The starting design was a nanobody that sat against a TonB C-terminal domain-containing protein from Helicobacteraceae, with its CDR3 loop running along a target strand and its CDR1 and CDR2 loops resting on a short helix. All structures and binding effects described here were computed rather than measured.

Target sequence: MGEEEQEFLEDNLRTIGAITQRYLKYPSIAGQLGQEGINAVEFYLHPNGDISDLRLIRSVGYTLLDKNSLKTIEVAYKDYPRPKTKTKIRIKVYYKIYGR

Starting nanobody: DVQLVESGGGLVQAGGSLGLSCAASGTTSVALAMGWYRQAPGKQREMVATSAIASPPIYADSAKGRFTISRDNAKNTVYLQMNSLKPEDTAVYYCNYVKNEGPGSVKSYWGQGTQVTVSS

Co-folded model of the target and the binder:
Amino acid sequence: MGEEEQEFLEDNLRTIGAITQRYLKYPSIAGQLGQEGINAVEFYLHPNGDISDLRLIRSVGYTLLDKNSLKTIEVAYKDYPRPKTKTKIRIKVYYKIYGR
Amino acid sequence: DVQLVESGGGLVQAGGSLGLSCAASGTTSVALAMGWYRQAPGKQREMVATSAIASPPIYADSAKGRFTISRDNAKNTVYLQMNSLKPEDTAVYYCNYVKNEGPGSVKSYWGQGTQVTVSS
Repeated sequence: MGEEEQEFLEDNLRTIGAITQRYLKYPSIAGQLGQEGINAVEFYLHPNGDISDLRLIRSVGYTLLDKNSLKTIEVAYKDYPRPKTKTKIRIKVYYKIYGR
Repeated sequence: DVQLVESGGGLVQAGGSLGLSCAASGTTSVALAMGWYRQAPGKQREMVATSAIASPPIYADSAKGRFTISRDNAKNTVYLQMNSLKPEDTAVYYCNYVKNEGPGSVKSYWGQGTQVTVSS
């Protein structure tokens, strides 16, 4: 990983995570079934703001949540900061149920 | 806080029917999901039926073809019609209400339960 990519991640990865979480809608059925946990996704973020090679790299064990995380990236990426060079992004997506 | 009032439990003979009702109060929002769970003595609580916004109902295998969940969103009320009851359906039935708490978060509320007893 080059110096520009590393600097971008150090400056922006928390912001990308926060933007992703801001768009995150809990699937109604997943909430009803008590599904929660953490999955992780990976993609390339391009200087023009596009993404490529979006994939799940860690499953939470529930298809509804895993698919929802991928769908969320496809909406949220338009608000991400843009790197100078193509940069690999790996982020965790958090689903939490309170009041158990 | 959301409060849940369950009703409709009781004693019934095998082959009979019961209708359960659960009304949610203390909120003006529509539940993300509402459903019914049950717990028999010595067993873990299990899902019976769930009703979620913009989705078909989901039933446990033991309930399919015999139980029907329905929902009145205007009244924040969920119903469970139970037909062809069997002794193994004997349990405390709990109402569940799932509220959206913001990004990536929900809060789950539970009723106190209503006893259903099916005699042979």

Numbering is sequential along each chain and follows no antibody scheme. In CDR3, Gly104, Val106 and Ser108 formed a ladder of backbone hydrogen bonds with target Leu24, Lys96 and Tyr98, while the Val106 side chain lay against target Tyr26 and Ile97. At the helix, binder Leu32 and Ala52 touched target Ser28, and binder Ala33 and Thr50 touched target Gln32. This design was the first baseline, the running best on which each mutant was built and against which it was judged.

## Mutant 1

Leu32→Val with Ile58→Phe made predicted binding weaker. Binder Leu32 had rested on target Ser28, and binder Ile58 had only grazed target Ile29 and Leu33. The mutant could not be placed reliably on the target, so the effects of shrinking one side chain and enlarging the other could not be traced.

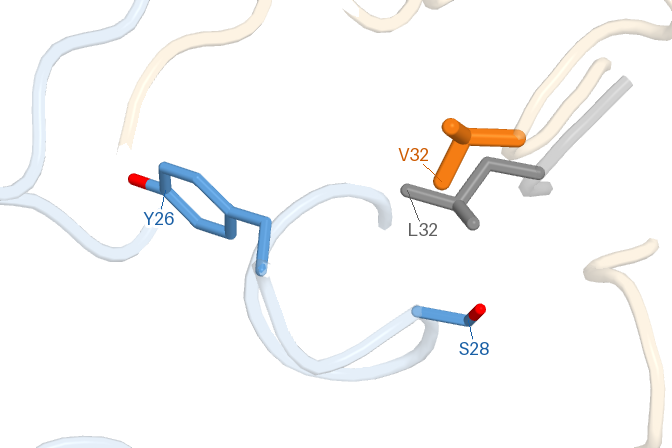
Leu32→Val beside target Tyr26 and Ser28, with the old side chain in gray, the new one in orange and target residues in blue. Dashes in these pictures mark polar contacts in a single prediction; the text goes by what most predictions agree on, which may be fewer bonds.

## Mutant 2

Ile53→Leu and Val106→Met improved predicted binding, and both were carried forward. Met106 kept valine's backbone bonds and its packing against target Tyr26 and Ile97, and also reached target Gly31. A long, flexible side chain plausibly suited the space beside that glycine. Binder Leu53 made no lasting contact, although Ile58 now settled against target Leu33. Neither replacement was tested alone.

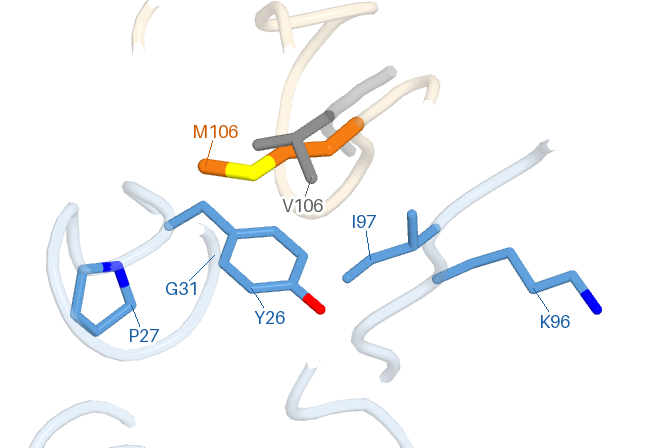
Val106→Met among target Tyr26, Pro27, Gly31, Lys96 and Ile97.

## Mutant 3

The pair Val98→Thr and Pro103→Val was predicted to be damaging. Binder position 98 lost its faint contact with target Gly31, while Val103 reproduced proline's packing and backbone hydrogen bond to target Gln21. These small differences explained little, though losing proline's rigidity may have loosened the loop.

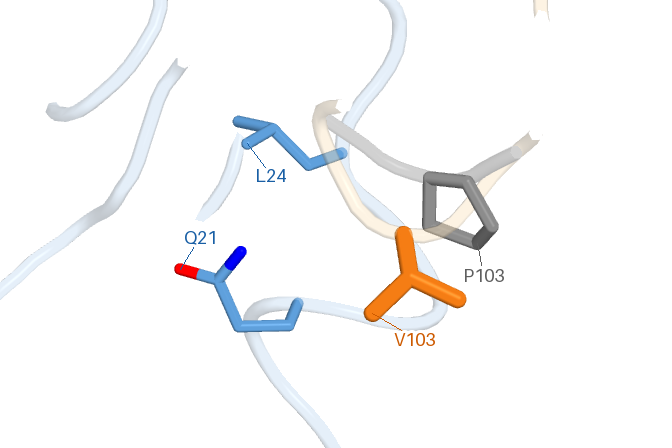
Pro103→Val near target Gln21 and Leu24.

## Mutant 4

With Asn100→Pro and Met106→Ile, the nanobody was expected to be a weaker binder. Ile106 kept all of methionine's partners, and Pro100 gave up only a marginal contact with target Tyr26. Hydrogen bonds to target Gln32 appeared at binder Met34 and Tyr37, while the one from the Thr50 backbone disappeared. The contacts offered no clear cause.

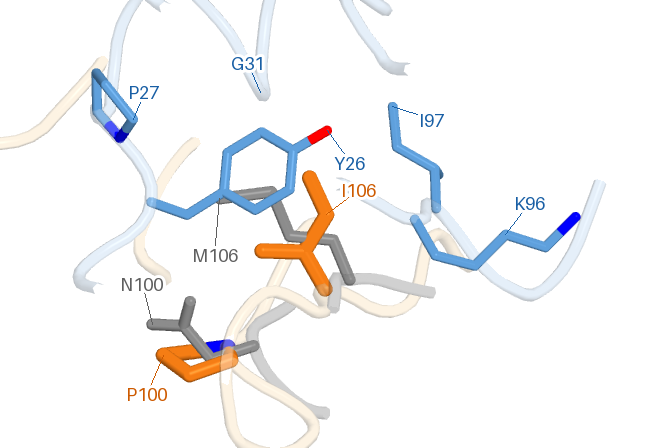
Met106→Ile and Asn100→Pro with target Tyr26, Gly31 and Ile97.

## Mutant 5

Predicted binding was much weaker after Leu32→Gln and Gly104→Glu. In the baseline, Leu32 lay against target Ser28 and Gly104 paired with the backbone of target Lys96. No dependable model of the new complex emerged. A long, charged side chain may have been hard to accommodate where the two backbones met.

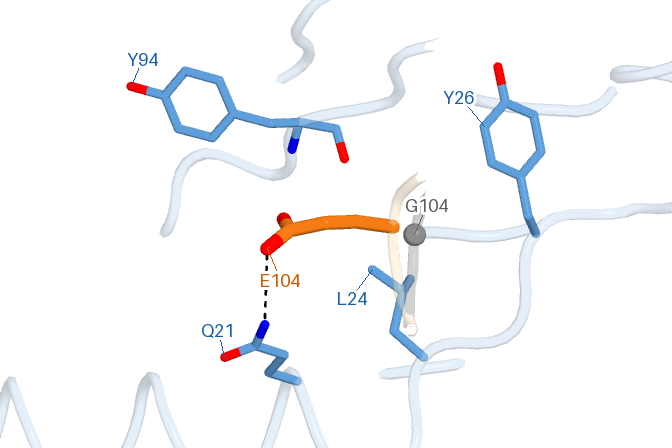
Gly104→Glu beside target Gln21, Leu24, Tyr26 and Tyr94.

## Mutant 6

Two aromatic replacements, Pro56→Tyr and Gly104→Trp, were predicted to be severely damaging. Binder Pro56 had only brushed target Gln32, whereas Gly104 belonged to the backbone ladder. The mutant's position on the target was uncertain, so crowding by tryptophan remained only a possible explanation.

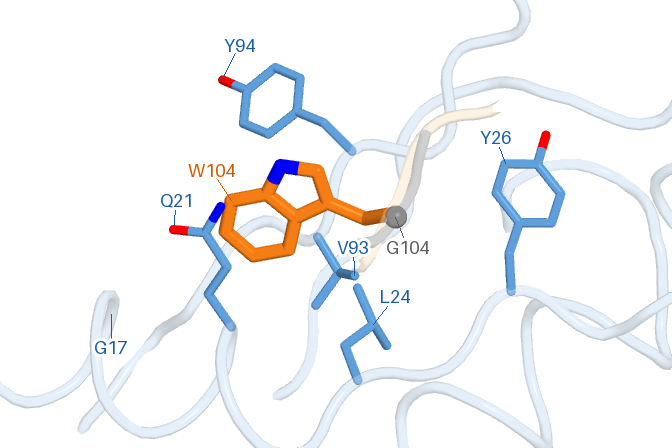
Gly104→Trp with target Gly17, Gln21, Leu24, Tyr26, Val93 and Tyr94.

## Mutant 7

Gly104→Leu combined with Ser105→Thr was inferior by the score. Leu104 kept the backbone bond to target Lys96 and added packing against target Leu24, Lys25, Tyr26, Tyr94 and Tyr95. Binder Thr105 touched target Tyr98 as serine had. However, binder Pro103 lost both its hydrogen bond and its packing with target Gln21, suggesting that leucine found room at its neighbor's expense. Extra contacts did not guarantee a better prediction.

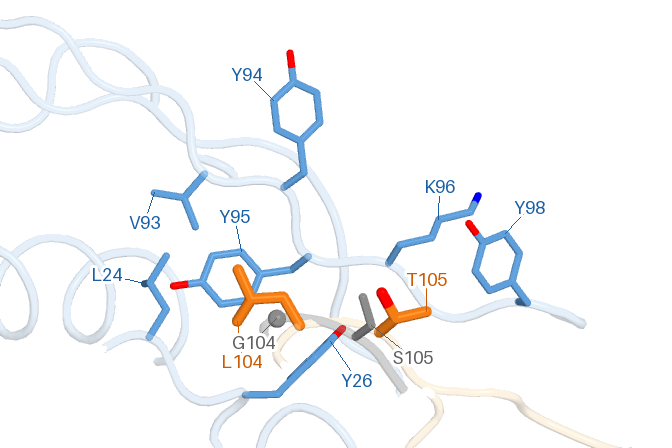
Gly104→Leu and Ser105→Thr against target Leu24, Tyr26, Tyr94, Tyr95, Lys96 and Tyr98.

## Mutant 8

Thr50→Gln and Ile58→Trp greatly reduced predicted binding. Binder Thr50 had hydrogen-bonded to target Gln32 through both backbone and side chain, and binder Ile58 had leaned on target Gln32 and Leu33. Two larger residues may have overfilled the space against the helix, but there was no trustworthy pose to confirm this.

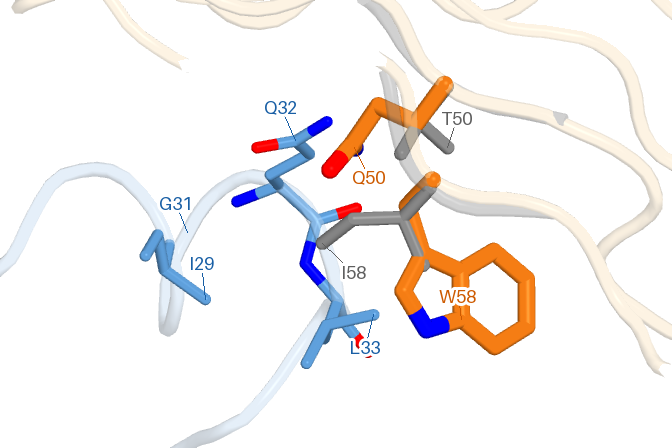
Thr50→Gln and Ile58→Trp laid onto the baseline's pose, near target Ile29, Gly31, Gln32 and Leu33.

## Mutant 9

The mutant carrying Leu32→Thr and Gly104→Phe was expected to be a far weaker binder. Its placement was unresolved, leaving the fate of the old contacts with target Ser28 and Lys96 unknown. The result again suggested that binder position 104 accepted bulk poorly, although the CDR1 replacement could have contributed.

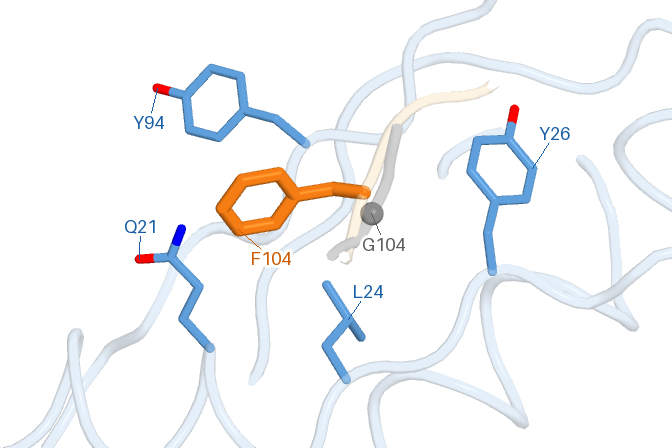
Gly104→Phe near target Gln21, Leu24, Tyr26 and Tyr94.

## Mutant 10

Gly104→Ser together with Ser108→Thr weakened predicted binding. The original residues held opposite ends of the backbone ladder, at target Lys96 and Tyr98 respectively. Each replacement added little bulk, yet the complex could no longer be modelled with confidence, and either might have been responsible.

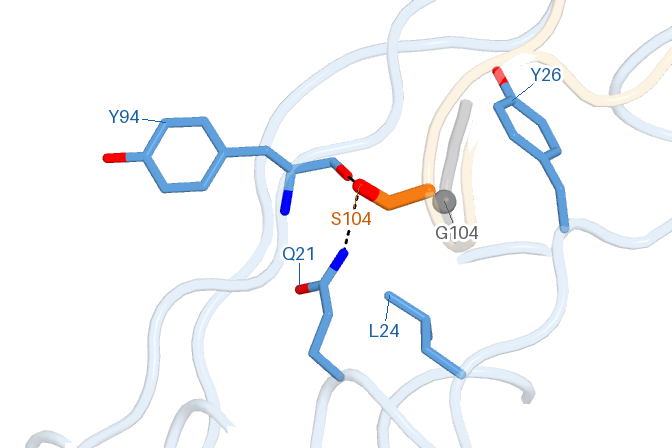
Gly104→Ser beside target Gln21, Leu24, Tyr26 and Tyr94.

## Mutant 11

Predicted binding was stronger with Ala52→Asn and Ser105→Thr, and this mutant became the baseline. Where alanine had simply touched target Gln32, the asparagine amide hydrogen-bonded to target Ser28 and Gln32. Binder Thr105 stayed against target Tyr98.

The surroundings shifted too. Binder Tyr37 and Ser51 took over from Thr50 in bonding to target Gln32, binder Val98 settled on target Gly31, and binder Leu32 left target Ser28. A better polar match to the helix was a plausible cause, but the two replacements were not separated.

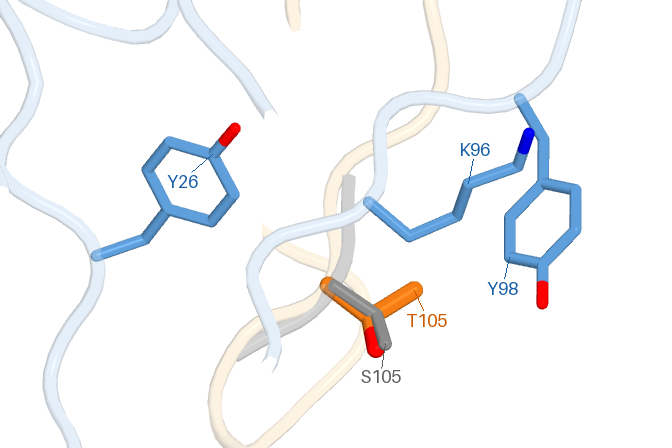
Ser105→Thr with target Tyr26, Lys96 and Tyr98.

## Mutant 12

Asn52→Arg plus Val98→Ala was far inferior by the score. The replacements removed the amide that bonded to target Ser28 and Gln32 and shortened the side chain resting on target Gly31. No reliable arrangement was found. Arginine may have been too long for its site, alanine too short, or both.

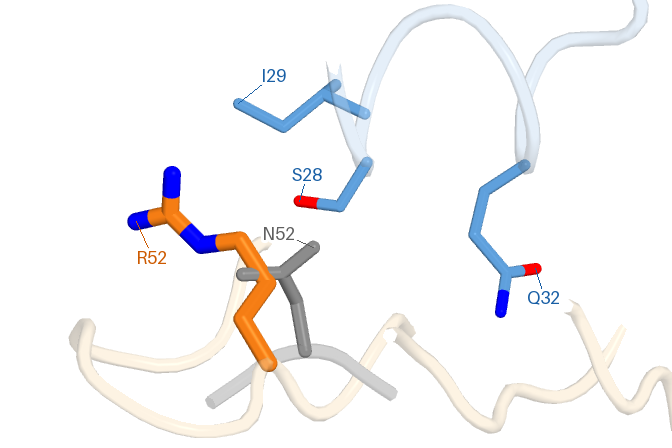
Asn52→Arg near target Ser28, Ile29 and Gln32.

## Mutant 13

After Gly104→Asp and Ser108→Thr, predicted binding was sharply reduced. Asp104 retained the backbone bond to target Lys96 but lost the one to target Leu24. Binder Thr108 still paired with target Tyr98, while binder Asn52 lost its bond to target Ser28. Confining a carboxylate without a partner may have added to the cost.

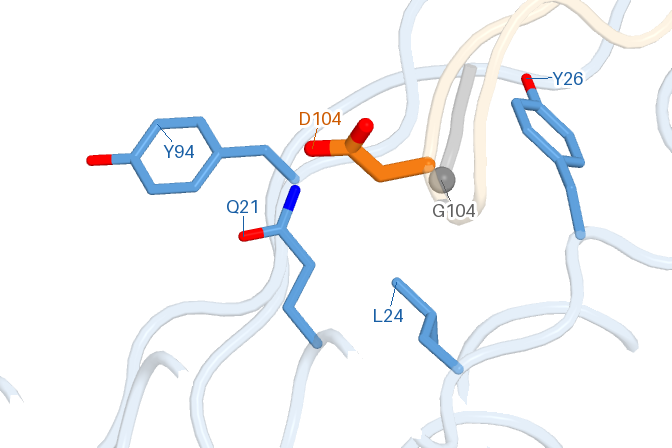
Gly104→Asp among target Gln21, Leu24, Tyr26 and Tyr94.

## Mutant 14

Ser51→Phe and Asn52→Asp left predicted binding essentially unchanged, so the baseline stood. Both positions lost their hydrogen bonds to target Gln32. However, Asp52 still bonded to target Ser28 and lay against it and target Ile29, while target Gln32 gained a bond from binder Thr50 and packing from binder Val98. Gains and losses apparently balanced.

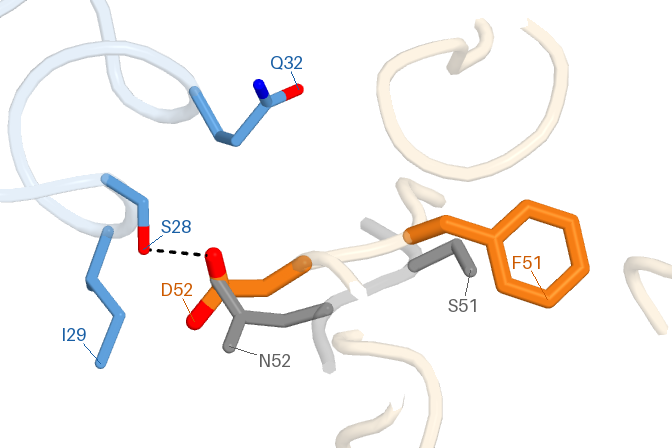
Asn52→Asp and Ser51→Phe beside target Ser28, Ile29 and Gln32.

## Mutant 15

The combination of Leu32→Asp and Gly104→Ser was predicted to be tolerated, with no clear gain, and was not kept. Binder position 32 had no stable contact before or after. Ser104 lost the backbone bond to target Leu24 but kept that to Lys96, and added bonds to target Gln21 and the Tyr94 backbone. Binder Pro103 gained contacts with target Leu24 and Tyr26, while binder Met106 left target Gly31. In this setting, a small hydroxyl side chain seemed able to compensate for what it disturbed.

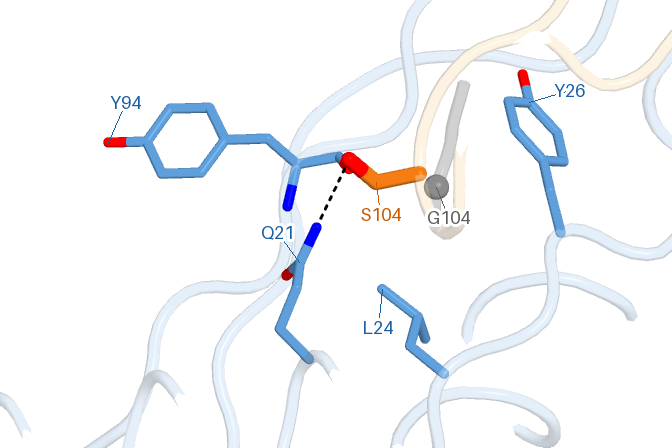
Gly104→Ser with target Gln21, Leu24, Tyr26 and Tyr94.

## Mutant 16

Met106→Leu with Ser108→Val was expected to give a weaker binder. The backbone ladder survived, and Val108 even extended it to target Arg100. Leu106 touched target Tyr26 and Ile97, but neither it nor binder Val98 now packed against target Gly31. Binder Ser51 and Asn52 also lost bonds to target Gln32 and Ser28 respectively. A looser hold on the helix may have outweighed the gain along the strand.

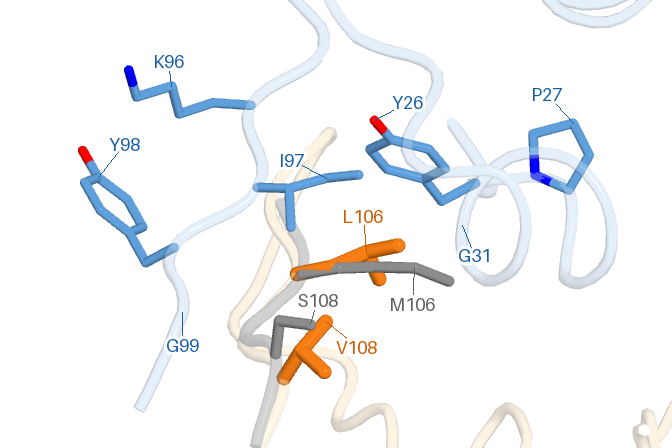
Met106→Leu and Ser108→Val along target Tyr26, Gly31, Lys96, Ile97 and Tyr98.

## Mutant 17

Ala33→Pro and Ser51→Arg reduced predicted binding. Pro33 sat more closely against target Gln32 than alanine had, Arg51 preserved the backbone bond to that residue, and binder Thr50 gained a bond to it. Binder Trp110 lost its packing against target Arg100, but the contacts otherwise did little to explain the decline.

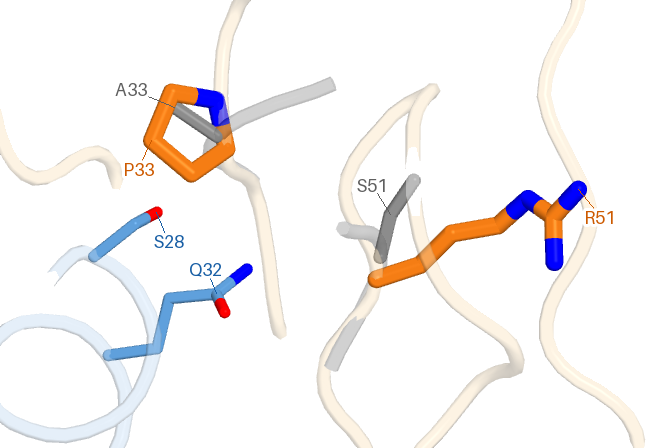
Ala33→Pro and Ser51→Arg near target Ser28 and Gln32.

## Mutant 18

Thr50→Pro and Asn52→Ala were predicted to be advantageous together, and both entered the baseline. Position 50 shifted its packing from target Gln32 to Leu33, a natural partner for proline's nonpolar ring. Restoring Ala52 sacrificed asparagine's hydrogen bonds, and binder Trp110 left target Arg100. In exchange, target Gln32 gained bonds from the backbones of binder Leu32 and Ala33, and binder Ser51 now bonded to it through its side chain instead of its backbone. The pair may have let this glutamine seat better between CDR1 and CDR2.

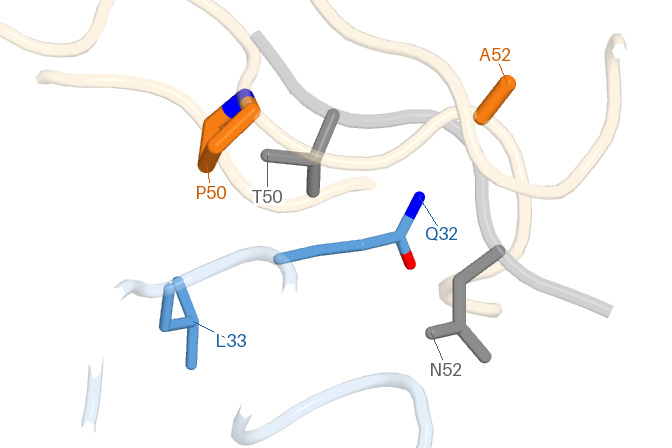
Asn52→Ala and Thr50→Pro beside target Gln32 and Leu33, with the old binder laid onto the new pose.

## Mutant 19

With Ser51→Thr and Gly104→Asn, predicted binding was much weaker. Thr51 kept serine's contacts with target Gln32. Asn104 traded the backbone bond to target Leu24 for packing against it and bonds to target Gln21 and Tyr94. Binder Ala33 lost its bond to target Gln32, and binder Pro103 and Lys107 lost packing against target Arg22 and Tyr98 respectively. Asparagine bonded much as serine had in mutant 15, so its greater size, or the added methyl at position 51, may have unsettled the wider interface.

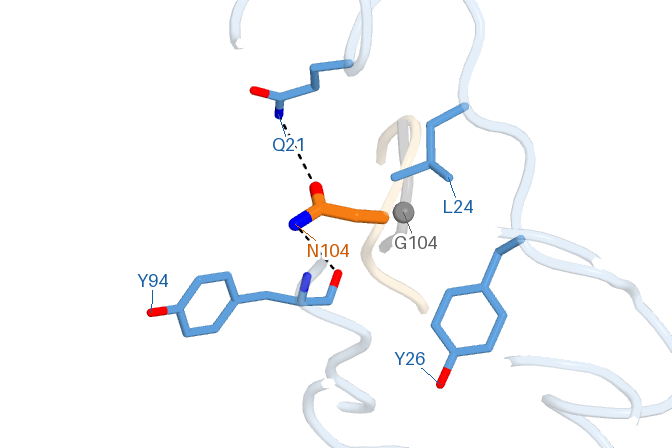
Gly104→Asn among target Gln21, Leu24, Tyr26 and Tyr94.

## What the predictions favored

The best design was mutant 18, which had a confidently modelled interface and was expected to be a far stronger binder than the start. It carried Thr50→Pro, Ile53→Leu, Ser105→Thr and Val106→Met, with position 52 back at alanine.

Final nanobody: DVQLVESGGGLVQAGGSLGLSCAASGTTSVALAMGWYRQAPGKQREMVAPSALASPPIYADSAKGRFTISRDNAKNTVYLQMNSLKPEDTAVYYCNYVKNEGPGTMKSYWGQGTQVTVSS

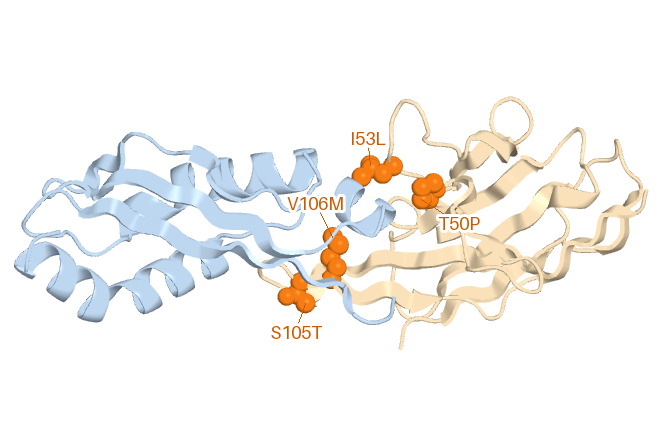
The final complex, with the target in pale blue, the binder in pale orange and side chains that differ from the start as orange spheres.

Along the target strand, the predictions favored an intact backbone ladder from binder Gly104, Met106 and Ser108 to target Leu24, Lys96 and Tyr98. Flexible, nonpolar methionine at 106 spanned target Tyr26, Gly31 and Ile97, while binder Thr105 and Lys107 lay against target Tyr98.

At the helix, they favored surrounding target Gln32 with hydrogen bonds, supplied by the backbone of binder residues 32 to 34 and the hydroxyls of Ser51 and Tyr37. Modest nonpolar side chains completed the site: binder Pro50 and Ile58 on target Leu33, binder Leu53 on target Ile29, and binder Val98 on target Gly31 and Gln32. Binder position 52 accommodated alanine, asparagine or aspartate in different settings.

Because replacements came in pairs, the warnings rested on patterns. The clearest was to keep binder position 104 small: serine broke even in one of two pairings, and every mutant with anything larger was predicted to bind more weakly. Mutants with branched residues at 108, or with Met106 or Val98 replaced, also fell behind, as did those with an aromatic residue at 58 or arginine at 51 or 52. Overall, the predictions favored side chains that fitted the helix while leaving CDR3 free to pair closely with the strand.